# Fitting a helical minibinder to a phosphoglycerate mutase

The site on this phosphoglycerate/bisphosphoglycerate mutase from Pseudomonadota posed a mixed chemical problem. Aromatic rings lay among polar side chains and open loop backbone, so a binder had to cover greasy surface without stranding groups that need hydrogen bonds.

Target sequence: MATLFLVRHGQASFGAANYDCLSATGRQQARWLGEYFAERGVSFSRVVAGTLVRQQDTATEILAGMGQPQAAVISHSGLNEYDGEALYRCHTGGADHRAHQNTDYNDYWRTFRAAYAAWTQDGLADMPESWADFGARIAGALAQASEGTTREDAILVVSSGGAIGRATADLLGAPAQAAIEMNLQFRNTAFCEIIVGRGVQRLLSFNNVPHLERADRRSAVTFA

Starting binder, with 64 residues and two helices: SELERAEKEFKKQAKKFHKSEKEYLANIAKNGGVVPKAKAKFEKVEAKFAKAKNALKLAHLRNA

All structures and effects on binding described here were computed, not measured. Each variant was made from the best design so far, called the parent, and compared with it.

## The loop around target G15

Relative to the parent, E21->R/E43->D made a poorer predicted binder. In the first helix, E21 had rested on target G15 and hydrogen-bonded to the backbone of target A16, while E43 in the second helix had no lasting contact. The variant could not be placed reliably. Arginine may have been unable to replace an acidic hydrogen-bond acceptor, but neither substitution was isolated.

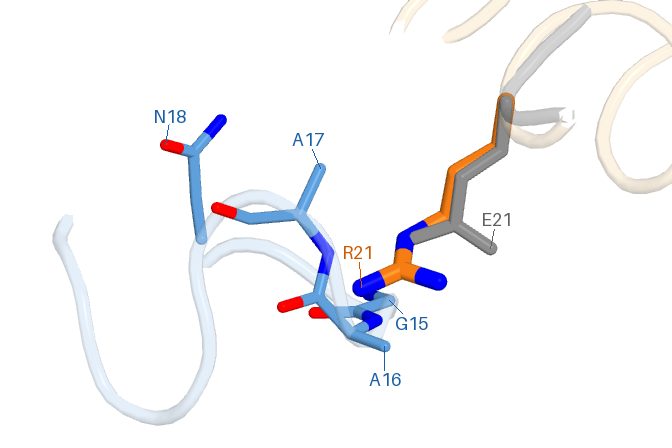
E21->R laid onto the parent's pose near target G15, A16 and A17, with the old side chain gray, the new one orange and target residues blue. In every panel, a dashed line is a polar contact in that particular model; the text goes by what most predictions agree on, which may be fewer bonds.

## The second helix and the target's aromatic residues

K57->H seemed to help predicted binding greatly, and this variant became the parent. The lysine had lain against target W109, L184 and F223. Histidine kept the contacts with those rings and a hydrogen bond to the L184 backbone, and added both packing and a hydrogen bond with target Y105. A compact polar ring probably suited this aromatic cluster better than a flexible, charged chain.

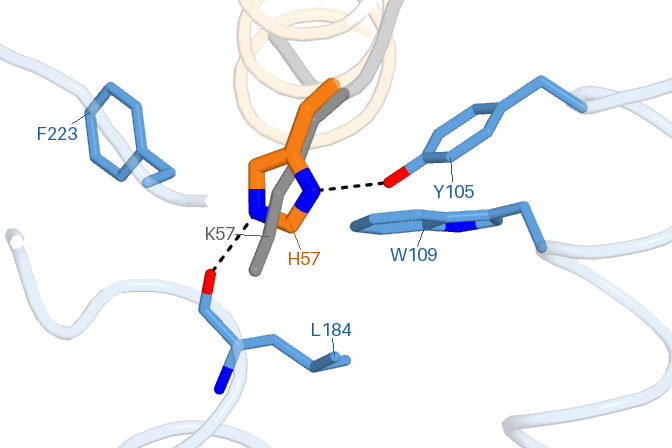
K57->H among target Y105, W109, L184 and F223.

Taken as a set, E21->D/K51->Q/N54->S appeared to favor binding in the model and was carried forward. D21 kept the bond to the target A16 backbone and touched target G15, while Q51 reached target S219 where lysine had made no stable contact. S54 stayed against target T222 and bonded to the F223 backbone, though the asparagine's bond to target V221 was lost. No substitution could be credited separately.

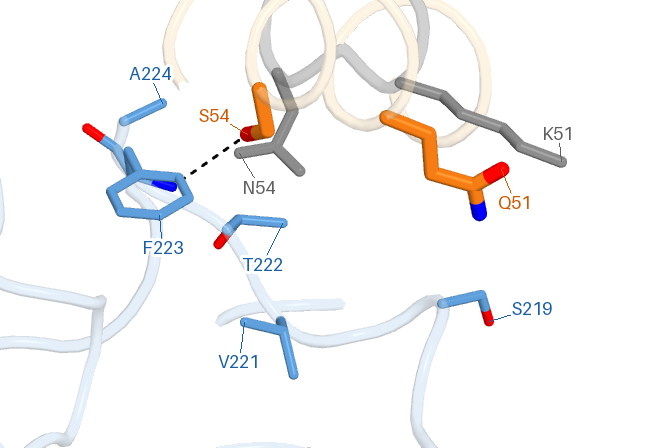
N54->S and K51->Q beside target S219, V221, T222 and F223.

The computed outcome of A50->G/L56->V was a gain in binding, and both substitutions joined the parent. G50 only grazed target Q11 and F14, whereas alanine had sat against F14, and V56 met target Y105 as leucine had. Binder E7 gained contacts with Y105 but lost a hydrogen bond to target N106. Smaller side chains may have let the helices settle differently, although the local contacts did not explain the gain.

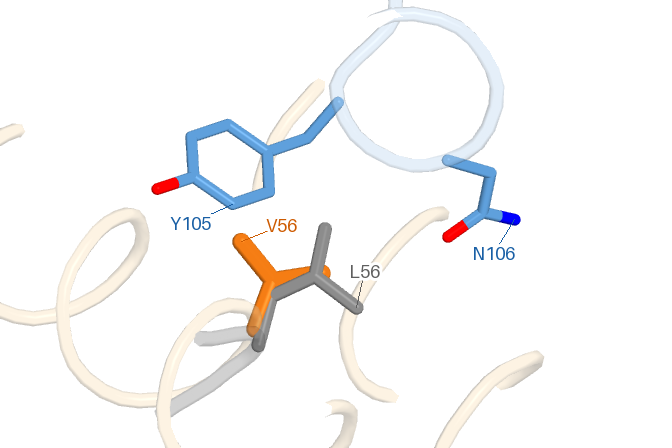
L56->V next to target Y105 and N106.

## Around target Y105 and T222

The complex bearing E7->M/I28->V/S54->A was predicted to be about as tight as that of the parent, which was retained. M7 removed a negative charge near target D104 but gave up hydrogen bonds to the backbone of target Y105 and N106, effects that may have cancelled. V28 still only brushed target A17, and A54 preserved the contact with target T222.

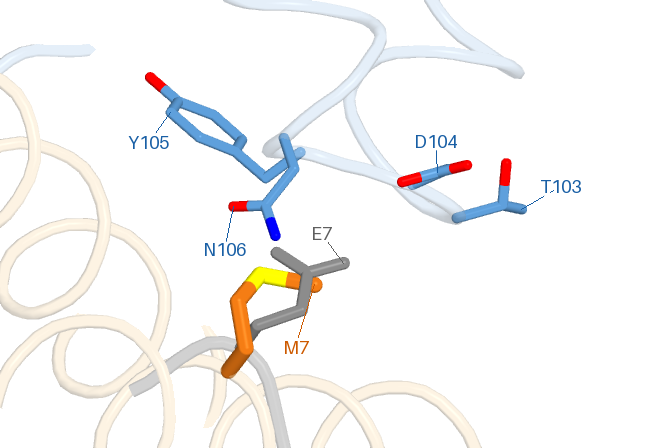
E7->M near target D104, Y105 and N106.

Relative to the parent, E7->D/F10->Y/E43->D made an equivalent predicted binder and was not kept. The shorter D7 scarcely reached target Y105, and Y10 held that ring but let go of target N102 and T103. D43 remained on target A24 without the salt bridge to target R27. New contacts elsewhere, including a bond from binder H60 to target R113, may have compensated.

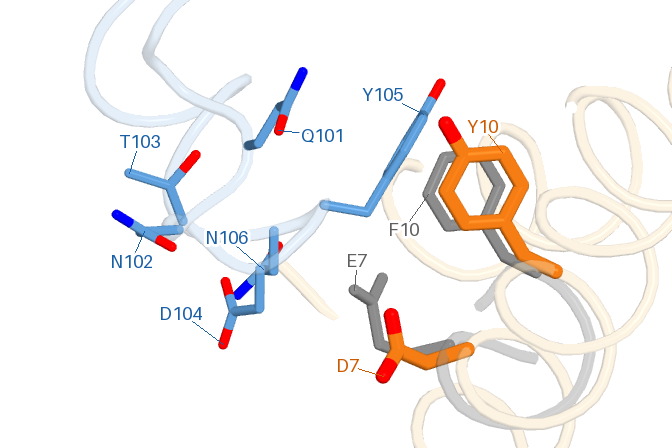
F10->Y and E7->D along the target segment from Q101 to N106.

Taken on its own, H60->W appeared neutral for modelled binding, so the parent stood. Tryptophan kept the histidine's contacts with target Y105, N106 and W109 and extended to target R113 and L184. Meanwhile, binder E7 lost its hold on N106. A larger side chain can cover more surface without improving the interface as a whole.

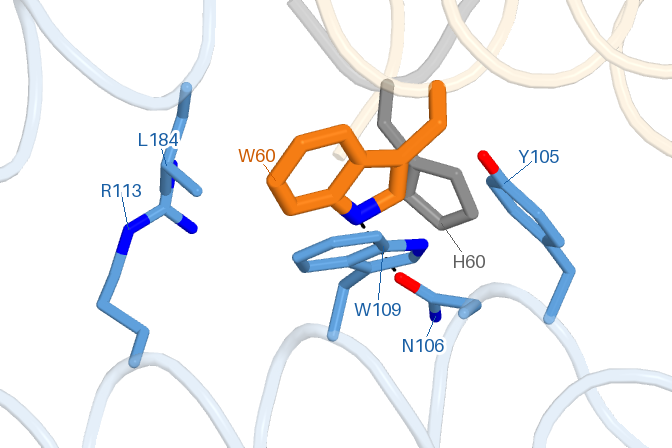
H60->W among target Y105, N106, W109, R113 and L184.

The predicted outcome of G50->H/S54->F was a large loss of binding, and the variant was set aside. H50 pressed against target Q11, which glycine had only skimmed, and F54 spread beyond target T222 to V221 and F223. Binder E7, F10 and H18 all lost contacts. Bulk at one or both positions may have disturbed the seating of the first helix.

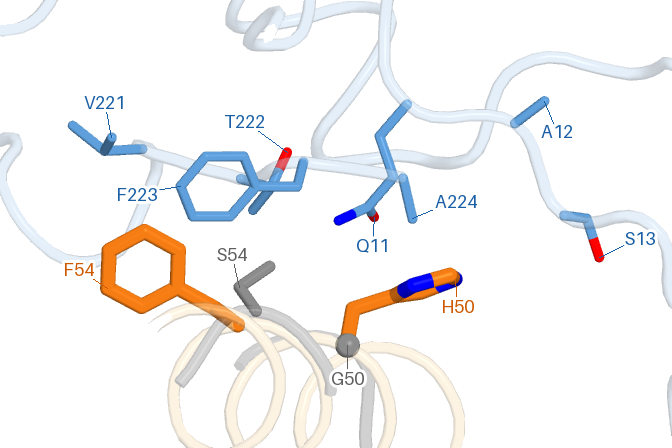
S54->F and G50->H with target Q11, V221, T222 and F223.

## The polar edge from target Q101 to N106

The complex bearing D21->E/Q51->R/K53->F was expected to be looser, leaving the parent in place. E21 made the same contacts as aspartate, while R51 nearly lost touch with target S219. F53 stayed against target F14 and Y105 and reached A224, but lacked the lysine's hydrogen bonds to target Q101 and N102. The loss could not be assigned to any one change.

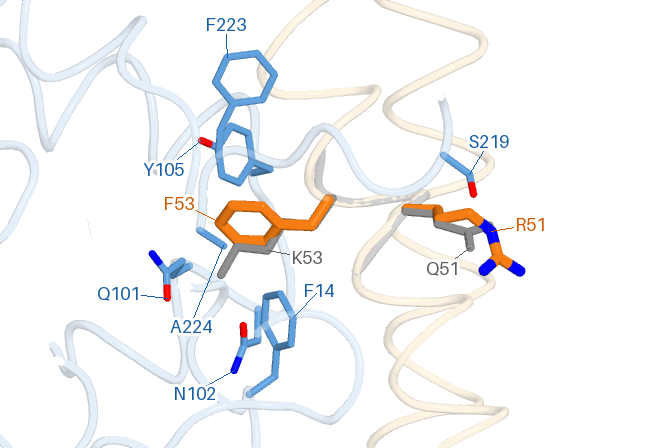
K53->F and Q51->R with target F14, Q101, N102, Y105 and S219.

H18->F seemed binding-neutral in the prediction and was not adopted. Phenylalanine lay against target N102 as histidine had, but could not bond to its backbone. That hydrogen bond therefore probably contributed little, as often happens when water competes for the same groups.

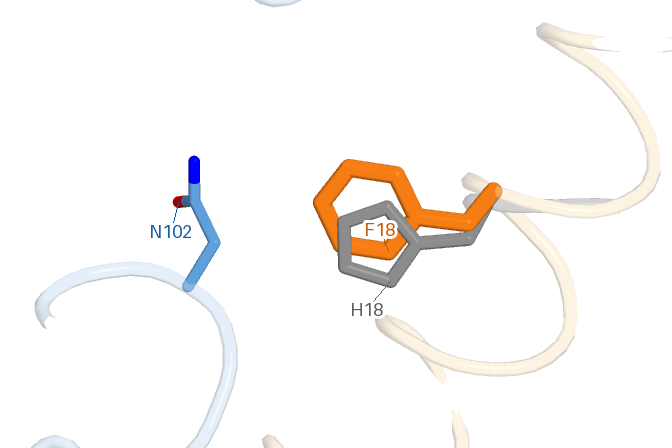
H18->F beside target N102.

Taken together, E7->D/H18->L/V56->L appeared to leave computed binding unchanged, and the parent remained. D7 touched target N106 without the glutamate's backbone bonds, and L18 traded target N102 for a glancing contact with T103. L56 covered target Y105 as valine had. This edge seemed tolerant of losing polar contacts.

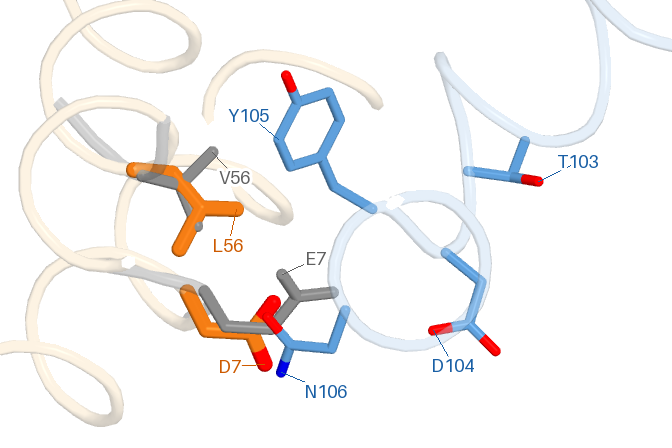
E7->D and V56->L near target T103, D104, Y105 and N106.

The outcome of K53->M was no real change in predicted binding, so lysine stayed. Methionine preserved the packing with target F14 and Y105 and touched Q101, while the hydrogen bonds to target Q101 and N102 vanished. The lysine's hydrocarbon stem may thus have mattered more than its charged tip, and those missing bonds alone were unlikely to explain the earlier variant containing F53.

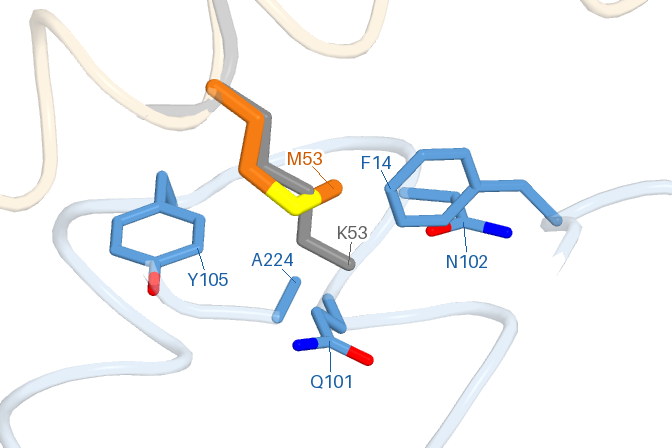
K53->M among target F14, Q101, N102 and Y105.

E7->D/H18->F/V56->L, taken as a group, appeared neutral for modelled binding and did not replace the parent. D7 made only faint contact with target N106, F18 rested on target N102 without a hydrogen bond, and L56 remained on target Y105. Restoring leucine again carried no evident cost, hinting that valine was not essential, though position 56 was never changed alone.

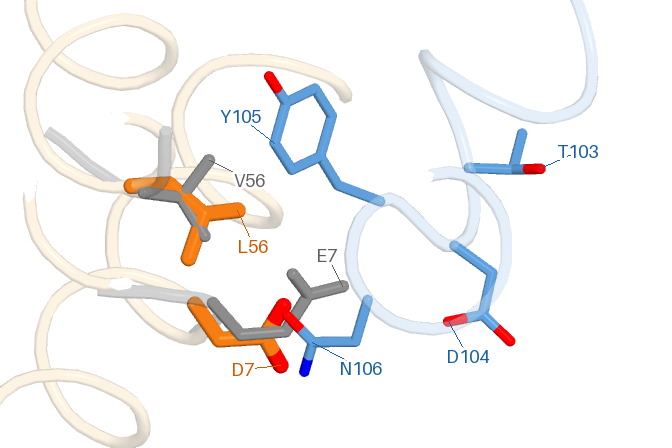
E7->D and V56->L beside the target stretch from T103 to N106.

## The helix ends and target W109

The computed outcome of E7->W/F42->H/L61->G was a severe loss of binding, and the parent was kept. W7 lay against target D104 and Y105 without the former backbone bonds. H42 lost the phenylalanine's contact with target G15, and G61 vacated the surface that leucine had covered on target W109, L184, Q185 and F223. The binder shifted, and its F10 came away from target N102, T103 and Y105. Lost hydrophobic packing was a plausible cause, but the bulky tryptophan could also have contributed.

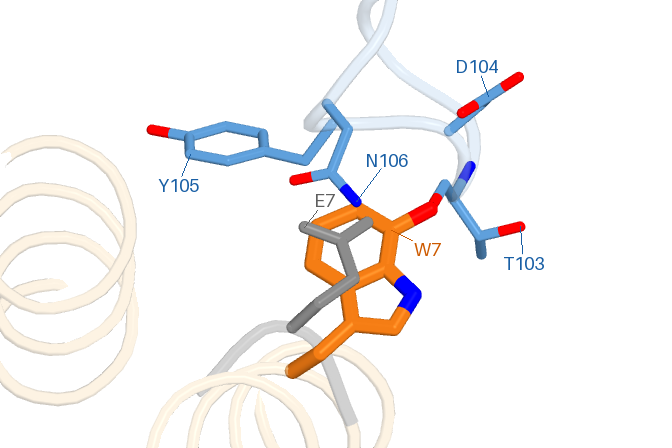
E7->W near target T103, D104, Y105 and N106.

The complex bearing R5->K/H57->Y/H60->L was predicted to be far looser, and the variant was dropped. R5 had made no persistent contact, whereas H57 and H60 had both met target Y105 and W109 while supplying hydrogen bonds. No dependable arrangement emerged for the variant, so any explanation was tentative. Tyrosine may have been too large at position 57, and a leucine side chain could not replace the bond from H60 to target N106.

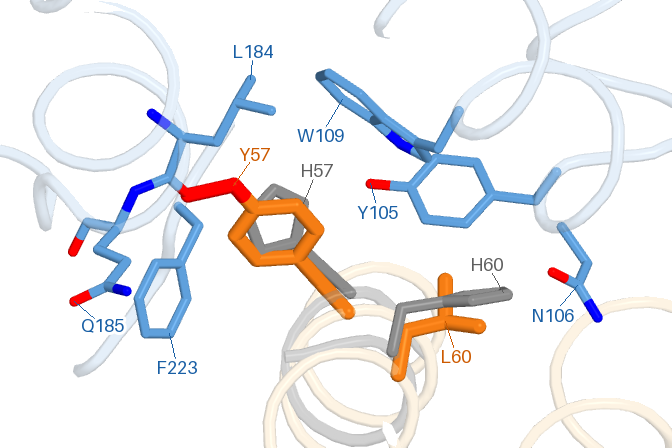
H57->Y and H60->L with target Y105, N106, W109, L184 and F223.

## The loop at target S13

Relative to the parent, E46->L made a much poorer predicted binder and was not retained. Glutamate had hydrogen-bonded to target S13 and the backbone of target F14. Leucine touched target S13 and S23 but offered no hydrogen-bond acceptor, and nearby binder E43 lost its contact with target A24 and its salt bridge to R27. The carboxylate probably anchored this part of the helix to the loop.

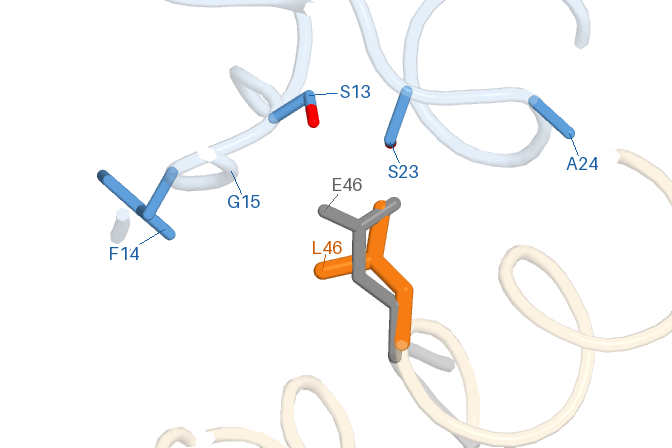
E46->L beside target S13, F14, S23 and A24.

## The whole interface

The best design carried E21->D/A50->G/K51->Q/N54->S/L56->V/K57->H. It had a confidently modelled interface and was predicted to bind far better than the start.

Final sequence: SELERAEKEFKKQAKKFHKSDKEYLANIAKNGGVVPKAKAKFEKVEAKFGQAKSAVHLAHLRNA

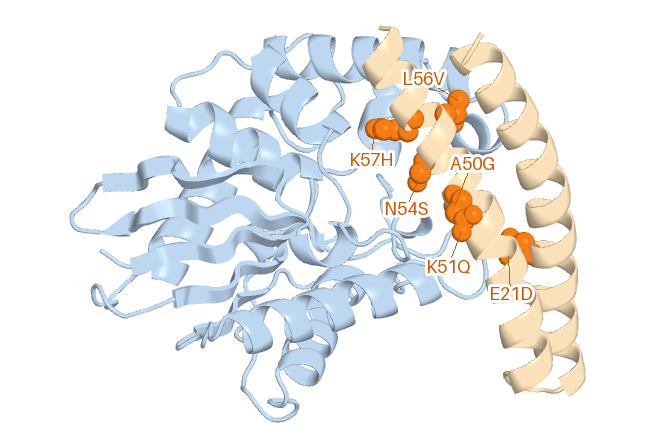
The final complex, with the target pale blue, the binder pale orange and side chains that differ from the start as orange spheres.

The predictions most clearly favored two binder residues, each tested alone: histidine at 57, fitting among target Y105, W109 and F223, and glutamate at 46, bonding to the target loop at S13 and F14. Grouped substitutions gave less direct support for small residues at 50 and 54, aspartate at 21, glutamine at 51 and hydrophobic side chains at 42 and 61. Position 60 accepted either histidine or tryptophan, 53 either lysine or methionine, and positions 7 and 18 tolerated several chemistries.

The predictions disfavored leucine in place of the acid at 46, along with combinations that put rings at 50 and 54, enlarged 57, reversed the charge at 21 or stripped the side chain from 61. Overall, they favored a compact fit against the target's aromatic residues and hydrogen-bond acceptors facing its S13 to A16 loop.